Shaping a minibinder against an archaeal rubrerythrin

Our target is a rubrerythrin from Archaea, possibly a single domain of it: MTKTEDGLKEAFAGESQARNKYEAYSRKAEKDGYTQIAKLFKAASEAERVHAKNHFENLDKIQETKENLKDAIEGEKFEHEDMYPEFVEAAKEENEDSALESFMYAMEVEKIHETLYKEALESVQNDEDLEETDIYVCQICGNTVFDEPPAACPICGYPKDEFKKVE

We start from this 82-residue minibinder: DKIEEFVEALRSLAKEAIDKVRNGEMDEEELFKLLFKVFLEFVLNIDDIEEYEEYFKLYIELKAELFEDLEELEEEEEERRR

Structure prediction before any mutation:
Amino acid sequence: MTKTEDGLKEAFAGESQARNKYEAYSRKAEKDGYTQIAKLFKAASEAERVHAKNHFENLDKIQETKENLKDAIEGEKFEHEDMYPEFVEAAKEENEDSALESFMYAMEVEKIHETLYKEALESVQNDEDLEETDIYVCQICGNTVFDEPPAACPICGYPKDEFKKVE
Amino acid sequence: DKIEEFVEALRSLAKEAIDKVRNGEMDEEELFKLLFKVFLEFVLNIDDIEEYEEYFKLYIELKAELFEDLEELEEEEEERRR
């Protein structure tokens, strides 16, 4: 592994984190009444997304869709079977209630993602796309549903209004 | 059994707490924090993640019911104002 490849991996990780951090700062600035500063944070978040995209492309890890689906399935499976159970246990032992809840949300949602990706992989293996439908994401827990959201999210219990349509 | 005790504890808490929300003595954030604390008390010593998830799913179902109850309460108050 080269110094350049190590640098791309490190920068990709750092820029991906910065993107999400600046988006959160943008939301806070908006609540505080700093509308133009909120726009600046949002713009910086978008710039970091572009940086992360460029670095990931140079790592040459984007394969055919079938292979990317297999990679995604493996990643989601690891997260809900190995990673999040360990985090849940630690948060429970340490009495970190809010973190524990967010780990539980993520763990359950990653099971959903694995299932959805397996459906997509099966379609691609038959040379077909998924059926055209709307896709929604719960803004509380990240749950992902096709067609229309349920009256209450089965992962976090929040009402249908918390779902946002993917455009 | 322990699951029946869990469900009864959450439903009892929700009923009492919805009355306090109706009377303005508690807000929804306080209510949901309390509901989660009760969930934690029942699962504190559960080591099996699958068993833990079973309790969590029941807790989520009860939380969803509570959101519906709070929505109905808001609708009743809105109609009385008309």
């Amino acid at each position: 592994m080269t110094k350049t490849e190590d640098g791309l991996k490190e920068a990709f990780a750092g820029e991906s984190q910065a993107r999400n951090k600046y988006e959160a700062y943008s939301r806070k600035a908006e609540k505080d009444g700093y509308t133009q500063i909120a726009k600046l944070f949002k713009a910086a978040s978008e710039a970091e997304r572009v940086h992360a995209k460029n670095h990931f492309e140079n790592l040459d890890k984007i394969q055919e869709t079938k292979e990317n689906l297999k990679d995604a399935i493996e990643g989601e499976k690891f997260e809900h079977e190995d990673m999040y159970p360990e985090f849940v246990e630690a948060a429970k032992e340490e009495n970190e209630d809010s973190a524990l809840e967010s780990f539980m949300y993520a763990m359950e949602v990653e099971k959903i993602h694995e299932t959805l990706y397996k459906e997509a992989l099966e379609s691609v293996q038959n040379d077909e796309d998924l059926e055209e439908t709307d896709i929604y994401v719960c803004q509380i827990c990240g749950n992902t549903v096709f067609d229309e959201p349920p009256a209450a999210c089965p992962i976090c219990g929040y009402p249908k209004d918390e779902f946002k349509k993917v455009e | 059994d322990k699951i029946e005790e869990f469900v009864e504890a959450l439903r009892s808490l929700a009923k009492e707490a919805i009355d306090k929300v109706r009377n303005g003595e508690m807000d929804e954030e306080e209510l949901f924090k309390l509901l989660f604390k009760v969930f934690l008390e029942f699962v504190l010593n559960i080591d099996d993640i699958e068993e833990y998830e079973e309790y969590f799913k029941l807790y989520i179902e009860l939380k969803a019911e509570l959101f519906e109850d709070l929505e109905e309460l808001e609708e009743e108050e809105e109609e009385r104002r008309r």

The site has two parts. One is a helical face of the target, where Met104, Tyr105 and Met107 lie among charged residues such as Lys92, Asp97, Glu101 and Lys111. The other is a target loop that includes Ile155, Cys156, Gly157, Tyr158 and Pro159. The binder meets the helical face with its second and third helices and the loop between them, and its third helix continues along the target loop.

All the structures and binding effects here are computed, and none is measured. Each variant is built on the best design so far, which we call the reference, and is compared with it.

We begin with L40A+L44K, in the binder's second helix, and predicted affinity improves greatly. Leu40 lay against the target's Asp97, and Leu44 only grazed its Lys92. Now the small Ala40 just brushes Asp97 and Leu100, while Lys44 hydrogen-bonds to the target's Asn95. The binder's Val43 gains a backbone hydrogen bond to Lys92 and its Tyr52 reaches the target's Val88, although its Lys37 loses a salt bridge to Asp97. This polar patch may be a poor home for leucines, but we cannot divide the credit. Both substitutions enter the reference.

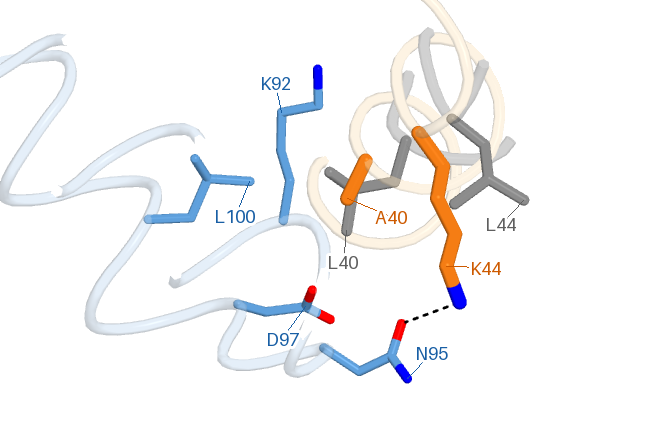
L40A+L44K near the target's Lys92, Asn95, Asp97 and Leu100, with old side chains in gray, new ones in orange and target residues in blue. Only one of the repeated predictions is pictured each time, with dashes for its possible hydrogen bonds; the description keeps to bonds found in a majority of the models.

Next is D47G, in the binder's connecting loop, and this variant is predicted to bind about as strongly as the reference. Asp47 sits near a like charge, the target's Glu89, which glycine hardly contacts. We might expect removing that repulsion to help, but apparently it costs little. Asp47 stays.

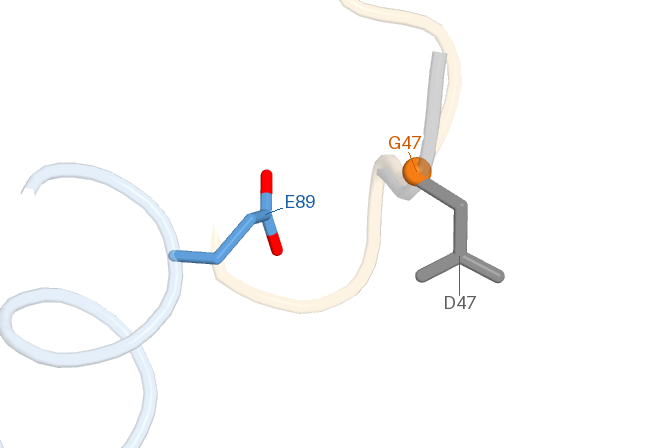
D47G beside the target's Glu89.

For F56L+K63R, in the third helix, predicted affinity falls sharply. In the reference, the binder's Phe56 rests on the target's Met104, Tyr105 and Glu108. Its Lys63 makes a salt bridge with the target's Glu101 and hydrogen-bonds to Tyr105 and the backbone of Cys156. The variant cannot be placed reliably, so we have no new contacts to read. Leucine may cover too little surface, or arginine may not fit where the compact lysine tip does.

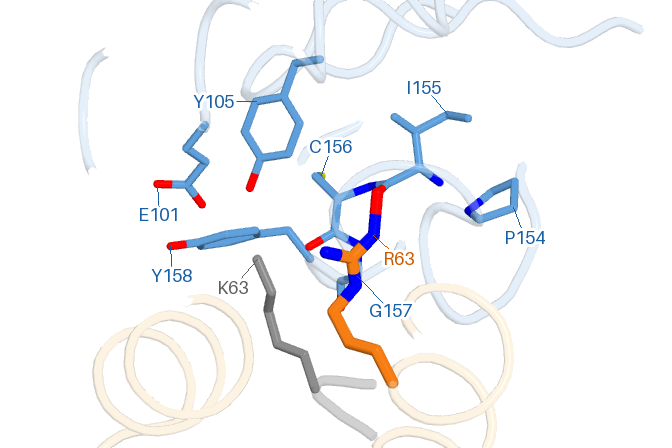
K63R with the target's Glu101, Tyr105 and the loop around Cys156.

With I46A+Y59F, expected affinity is greatly diminished, and the binding mode becomes uncertain. Ile46, in the connecting loop, hydrogen-bonds through its backbone to the target's Lys92, while the binder's Tyr59 lightly touches the target's Glu101. Alanine keeps the backbone, so perhaps the larger side chain helps hold the loop in shape. Equally, the loss of the tyrosine hydroxyl near an acid could be responsible.

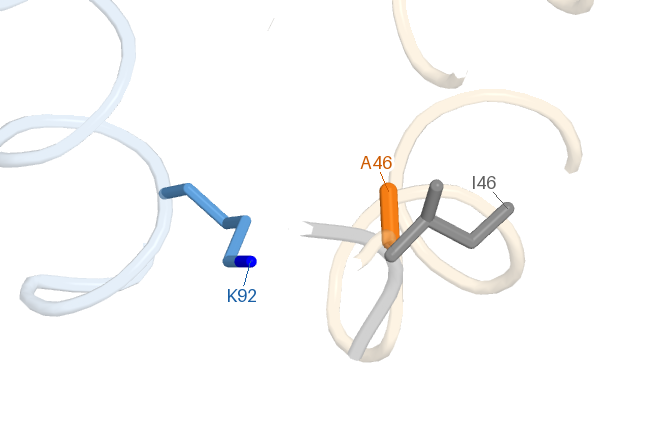
I46A beside the target's Lys92.

The F36A+K63A variant seems, in the prediction, to bind far less strongly than the reference. Phe36, in the second helix, lies across the target's Asp97, Leu100 and Glu101, and the binder's Lys63 bridges the target's helical face and loop. Alanines can supply neither that bulk nor those polar bonds, and no dependable complex emerges. Either loss could account for it.

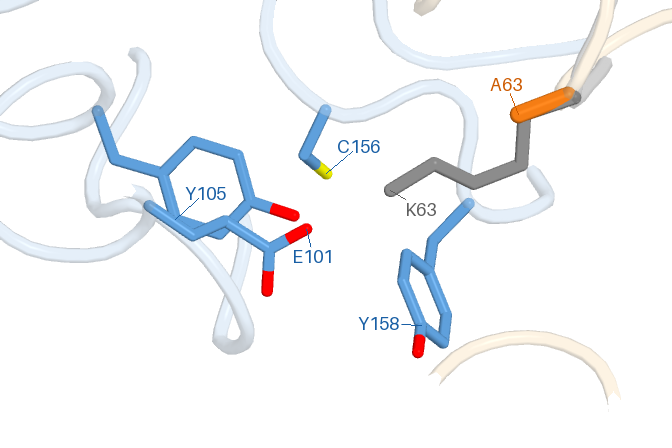
K63A with the target's Glu101, Tyr105, Cys156 and Tyr158.

Predicted affinity for F56V+F67W goes down steeply, again without a trustworthy structure. The binder's Phe56 covers the target's Met104 and Tyr105, and its Phe67 lies along Gly157, Tyr158 and Pro159 of the target loop. Valine is smaller and less comfortable in a helix, while tryptophan may be too broad for the loop surface. We cannot separate the two effects.

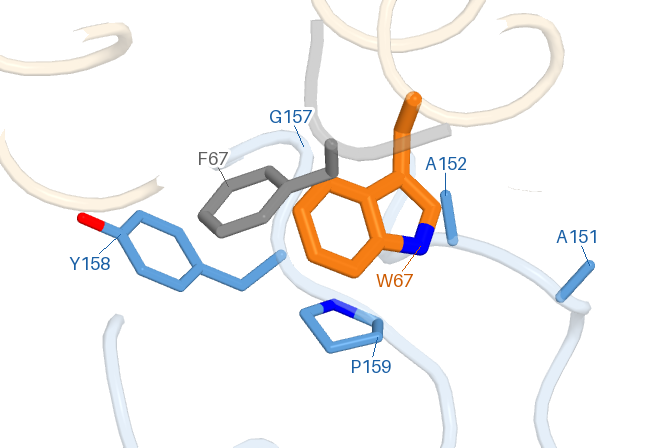
F67W with the target's Ala151, Ala152, Gly157, Tyr158 and Pro159.

Now take F67K alone, where computed affinity is diminished. The lysine still leans on the target's Tyr158, but it gives up the contacts the ring made with Gly157 and Pro159. This suggests that the target loop prefers a flat, nonpolar partner to a flexible, charged one.

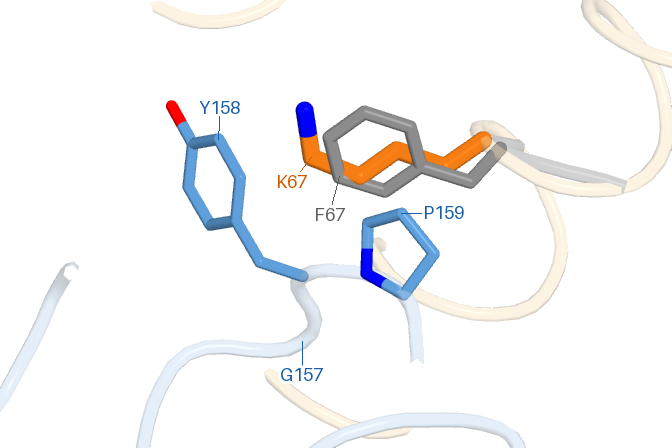
F67K against the target's Gly157, Tyr158 and Pro159.

D47S appears to bind about as strongly as the reference, by prediction. Serine removes the negative charge near the target's Glu89 and makes only glancing contact with it. As with glycine, neutralizing this loop position brings no evident benefit, so we keep the reference.

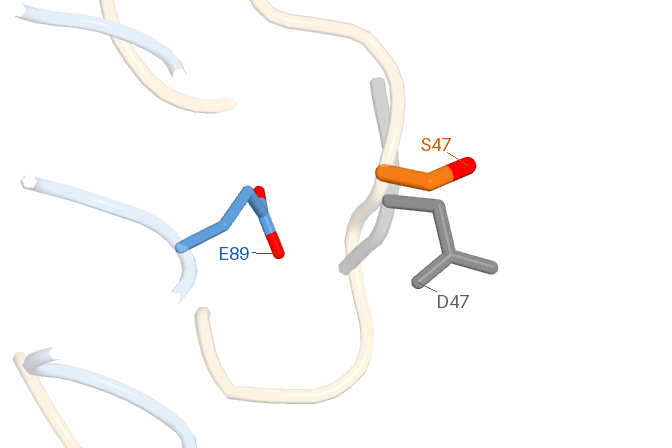
D47S beside the target's Glu89.

For K37S+F67Q, predicted affinity drops a long way. At binder position 37, lysine and serine alike merely skim the target's Asp97. At position 67, glutamine loses Tyr158 and Pro159 and retains only a faint contact with the target's Gly157. Given the result with F67K, the missing ring is the likelier cause, though Ser37 may contribute.

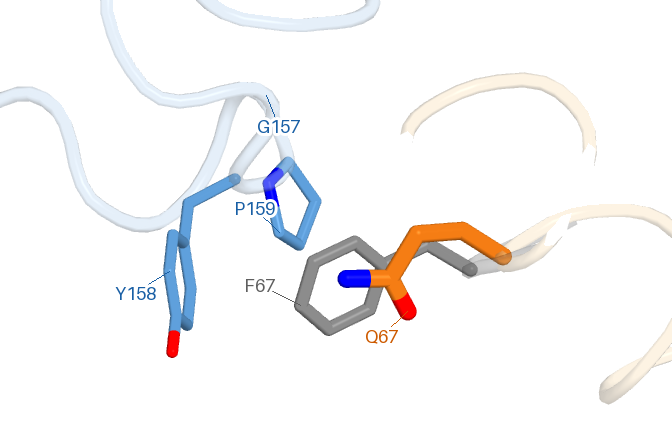
F67Q with the target's Gly157, Tyr158 and Pro159.

With A64E, modelled affinity is heavily reduced. Ala64, in the binder's third helix, sits against the target's Gly157. Glutamate keeps that contact and also reaches Ala152, so touching more of the target is no guarantee of a gain. A plausible reading is that this close approach to the loop leaves little room for a long, charged side chain with no partner.

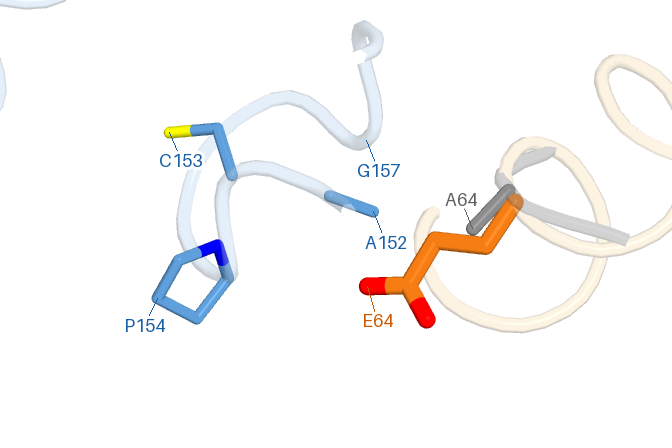
A64E near the target's Ala152, Cys153, Pro154 and Gly157.

The A40S+Y59N variant is expected to bind less strongly than the reference. The binder's Ser40 forms a hydrogen bond to the target's Asp97, which alanine only brushed. Meanwhile Asn59 has no lasting contact with the target, where tyrosine reached Glu101. The new bond evidently does not offset the cost, which may come from the lost tyrosine or from both residues being poorer helix formers.

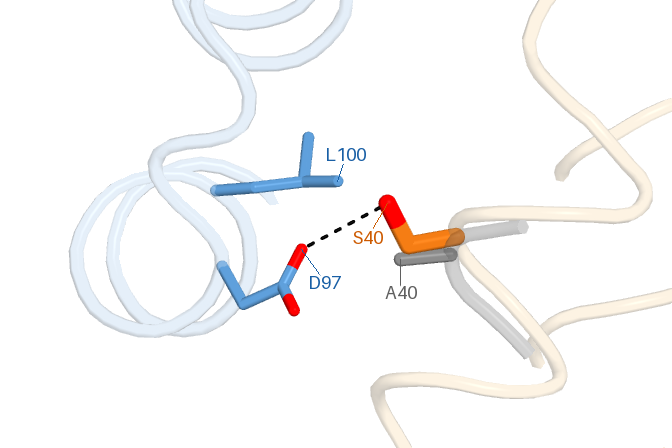
A40S beside the target's Asp97 and Leu100.

Predicted affinity for F36L goes up. Leucine keeps the contacts with the target's Asp97 and Glu101 but lets go of its Leu100, which the binder's Phe39 now takes up. The binder's Tyr52 also leaves the target's Lys92. The smaller hydrophobic side chain may let the second helix settle more comfortably. This variant becomes the reference.

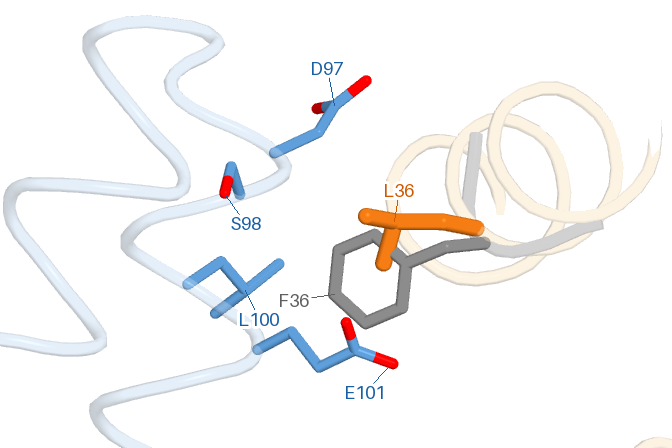
F36L with the target's Asp97, Ser98, Leu100 and Glu101.

With I60P+F67L, expected affinity is far lower, and the binder has no well-defined position on the target. Its Ile60 normally nestles against the target's Ile155 and Cys156, with its Phe67 farther along the same loop. Proline lacks the backbone hydrogen that a helix needs and probably distorts the third helix, while leucine removes the flat ring. Either could undo the hold on the loop.

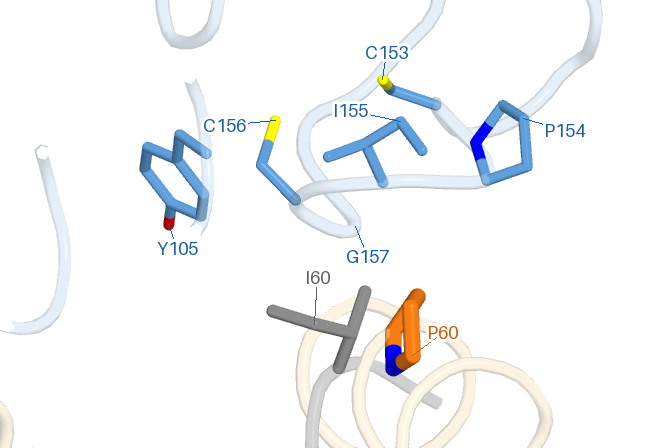
I60P with the target's Tyr105 and its loop from Cys153 to Gly157.

K37S+E53S seems to bind less strongly than the reference in the computed complex. Binder position 37 still only grazes the target's Asp97. Glu53, in the third helix, lay against the target's Met107 and Glu108 and formed a salt bridge with Lys111, despite the like charge of Glu108. Serine substitutes hydrogen bonds to Glu108 and Lys111. The binder's Phe39 also loses the target's Leu100, and its Tyr52 returns to Lys92.

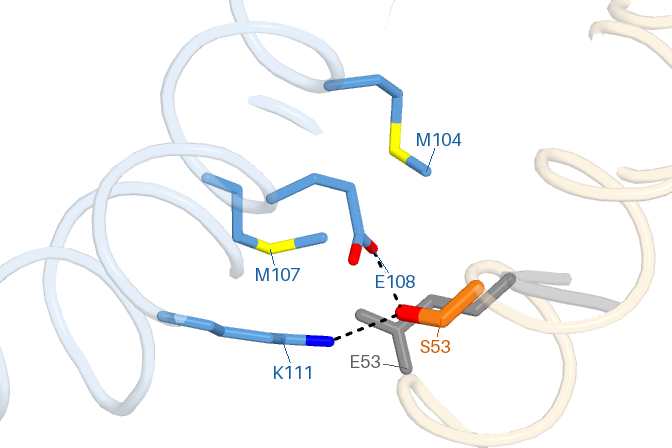
E53S, from the K37S+E53S variant, with the target's Met104, Met107, Glu108 and Lys111.

For E53S on its own, predicted affinity also goes down, so K37S is not needed to explain that loss. Ser53 hydrogen-bonds to the target's Glu108, but the salt bridge to Lys111 and the contact with Met107 are gone. The binder's Tyr52 now touches the target's Lys92 and Leu100, while its Phe39 again loses Leu100. With these neighbors, serine seems to give up more than it recovers.

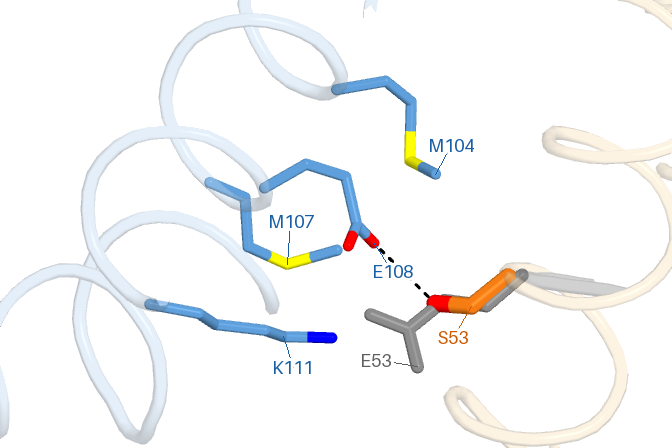
E53S alone, with the target's Met104, Met107, Glu108 and Lys111.

With V43H+Y59H, computed affinity is greatly diminished, and the complex cannot be modelled with confidence. In the reference, the binder's Val43 hydrogen-bonds through its backbone to the target's Lys92, and its Tyr59 now hydrogen-bonds to Glu101. Histidine may crowd the close approach at position 43, or fall short of the acid at position 59.

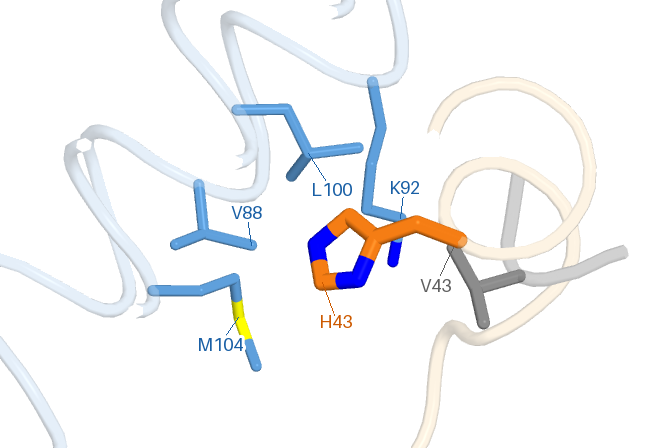
V43H, with the variant laid onto the earlier design's pose, near the target's Val88, Lys92, Leu100 and Met104.

The Y52V+E53S variant is predicted to bind more strongly than the reference. The binder's Tyr52 touched the target's Val88 and Met104, and valine keeps only Met104. Ser53 trades the glutamate's contacts for hydrogen bonds to Glu108 and Lys111. Around them, the binder's Phe39 reaches the target's Met104, its Ile49 reaches Val88, and its Glu50 takes over the salt bridge with Lys111.

Since E53S alone lowers predicted affinity, Y52V makes the difference here, perhaps by making room for its neighbors to close in. We have not seen Y52V without Ser53, so both go into the reference.

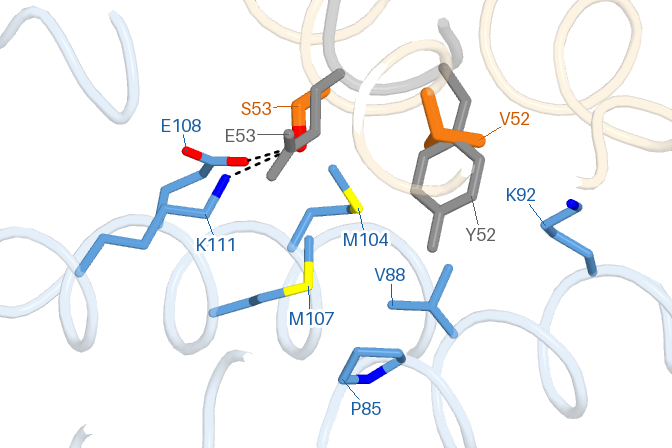
Y52V+E53S with the target's Pro85, Val88, Lys92, Met104, Met107, Glu108 and Lys111.

For R11K+E77K, predicted affinity stays about the same. Position 11 is in the binder's first helix and position 77 is near the end of its third, and neither holds a steady contact with the target before or after. That probably explains why even a charge reversal passes unnoticed. Neither substitution is kept.

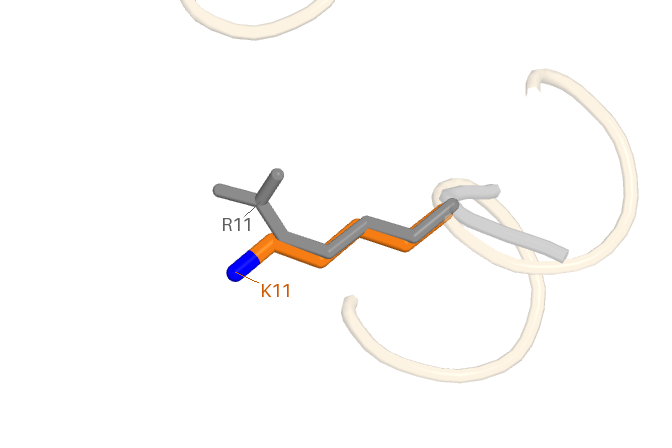
R11K, with no target residue close enough to be drawn.

The best design overall therefore carries F36L+L40A+L44K+Y52V+E53S. It has a confidently modelled interface and is predicted to bind far more strongly than the starting design.

Here is its sequence: DKIEEFVEALRSLAKEAIDKVRNGEMDEEELFKLLLKVFAEFVKNIDDIEEVSEYFKLYIELKAELFEDLEELEEEEEERRR

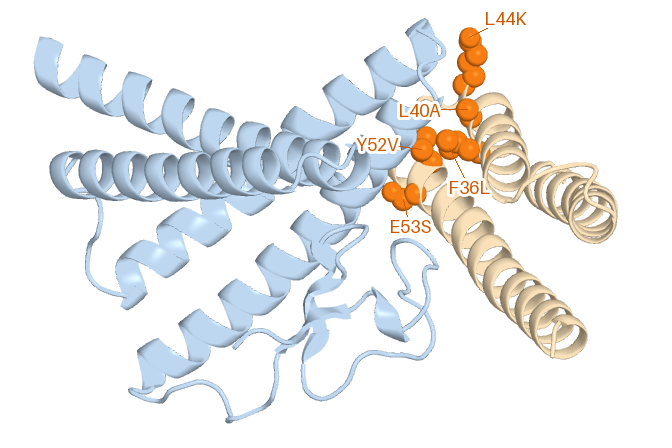
The whole final complex, with the target in pale blue, the binder in pale orange and side chains that differ from the start as orange spheres.

So what does this target want? Along its loop, the predictions favor a flat aromatic ring at binder position 67 and a small side chain at 64. They also favor keeping the binder's Ile60 against Ile155 and Cys156, its Phe56 over Met104 and Tyr105, and its Lys63 linking Glu101, Tyr105 and Cys156. The same goes for the binder's Tyr59 near Glu101, and its Val43 and Ile46, whose backbones meet Lys92. All six were changed only in pairs, so their individual importance is less certain.

On the helical face, the predictions favor modest hydrophobic side chains, with leucine at binder position 36 and valine at 52 alongside serine at 53. In that arrangement the binder's Phe39 and Ile49 cover the target's Leu100, Met104, Val88 and Met107, and its Glu50 pairs with Lys111. They also favor alanine at 40 together with a lysine at 44 that reaches the target's Asn95, while position 47 is tolerant. What they advise against is a bulky charged residue at 64, a polar replacement for the ring at 67, serine at 53 while Tyr52 remains, and probably proline within the third helix.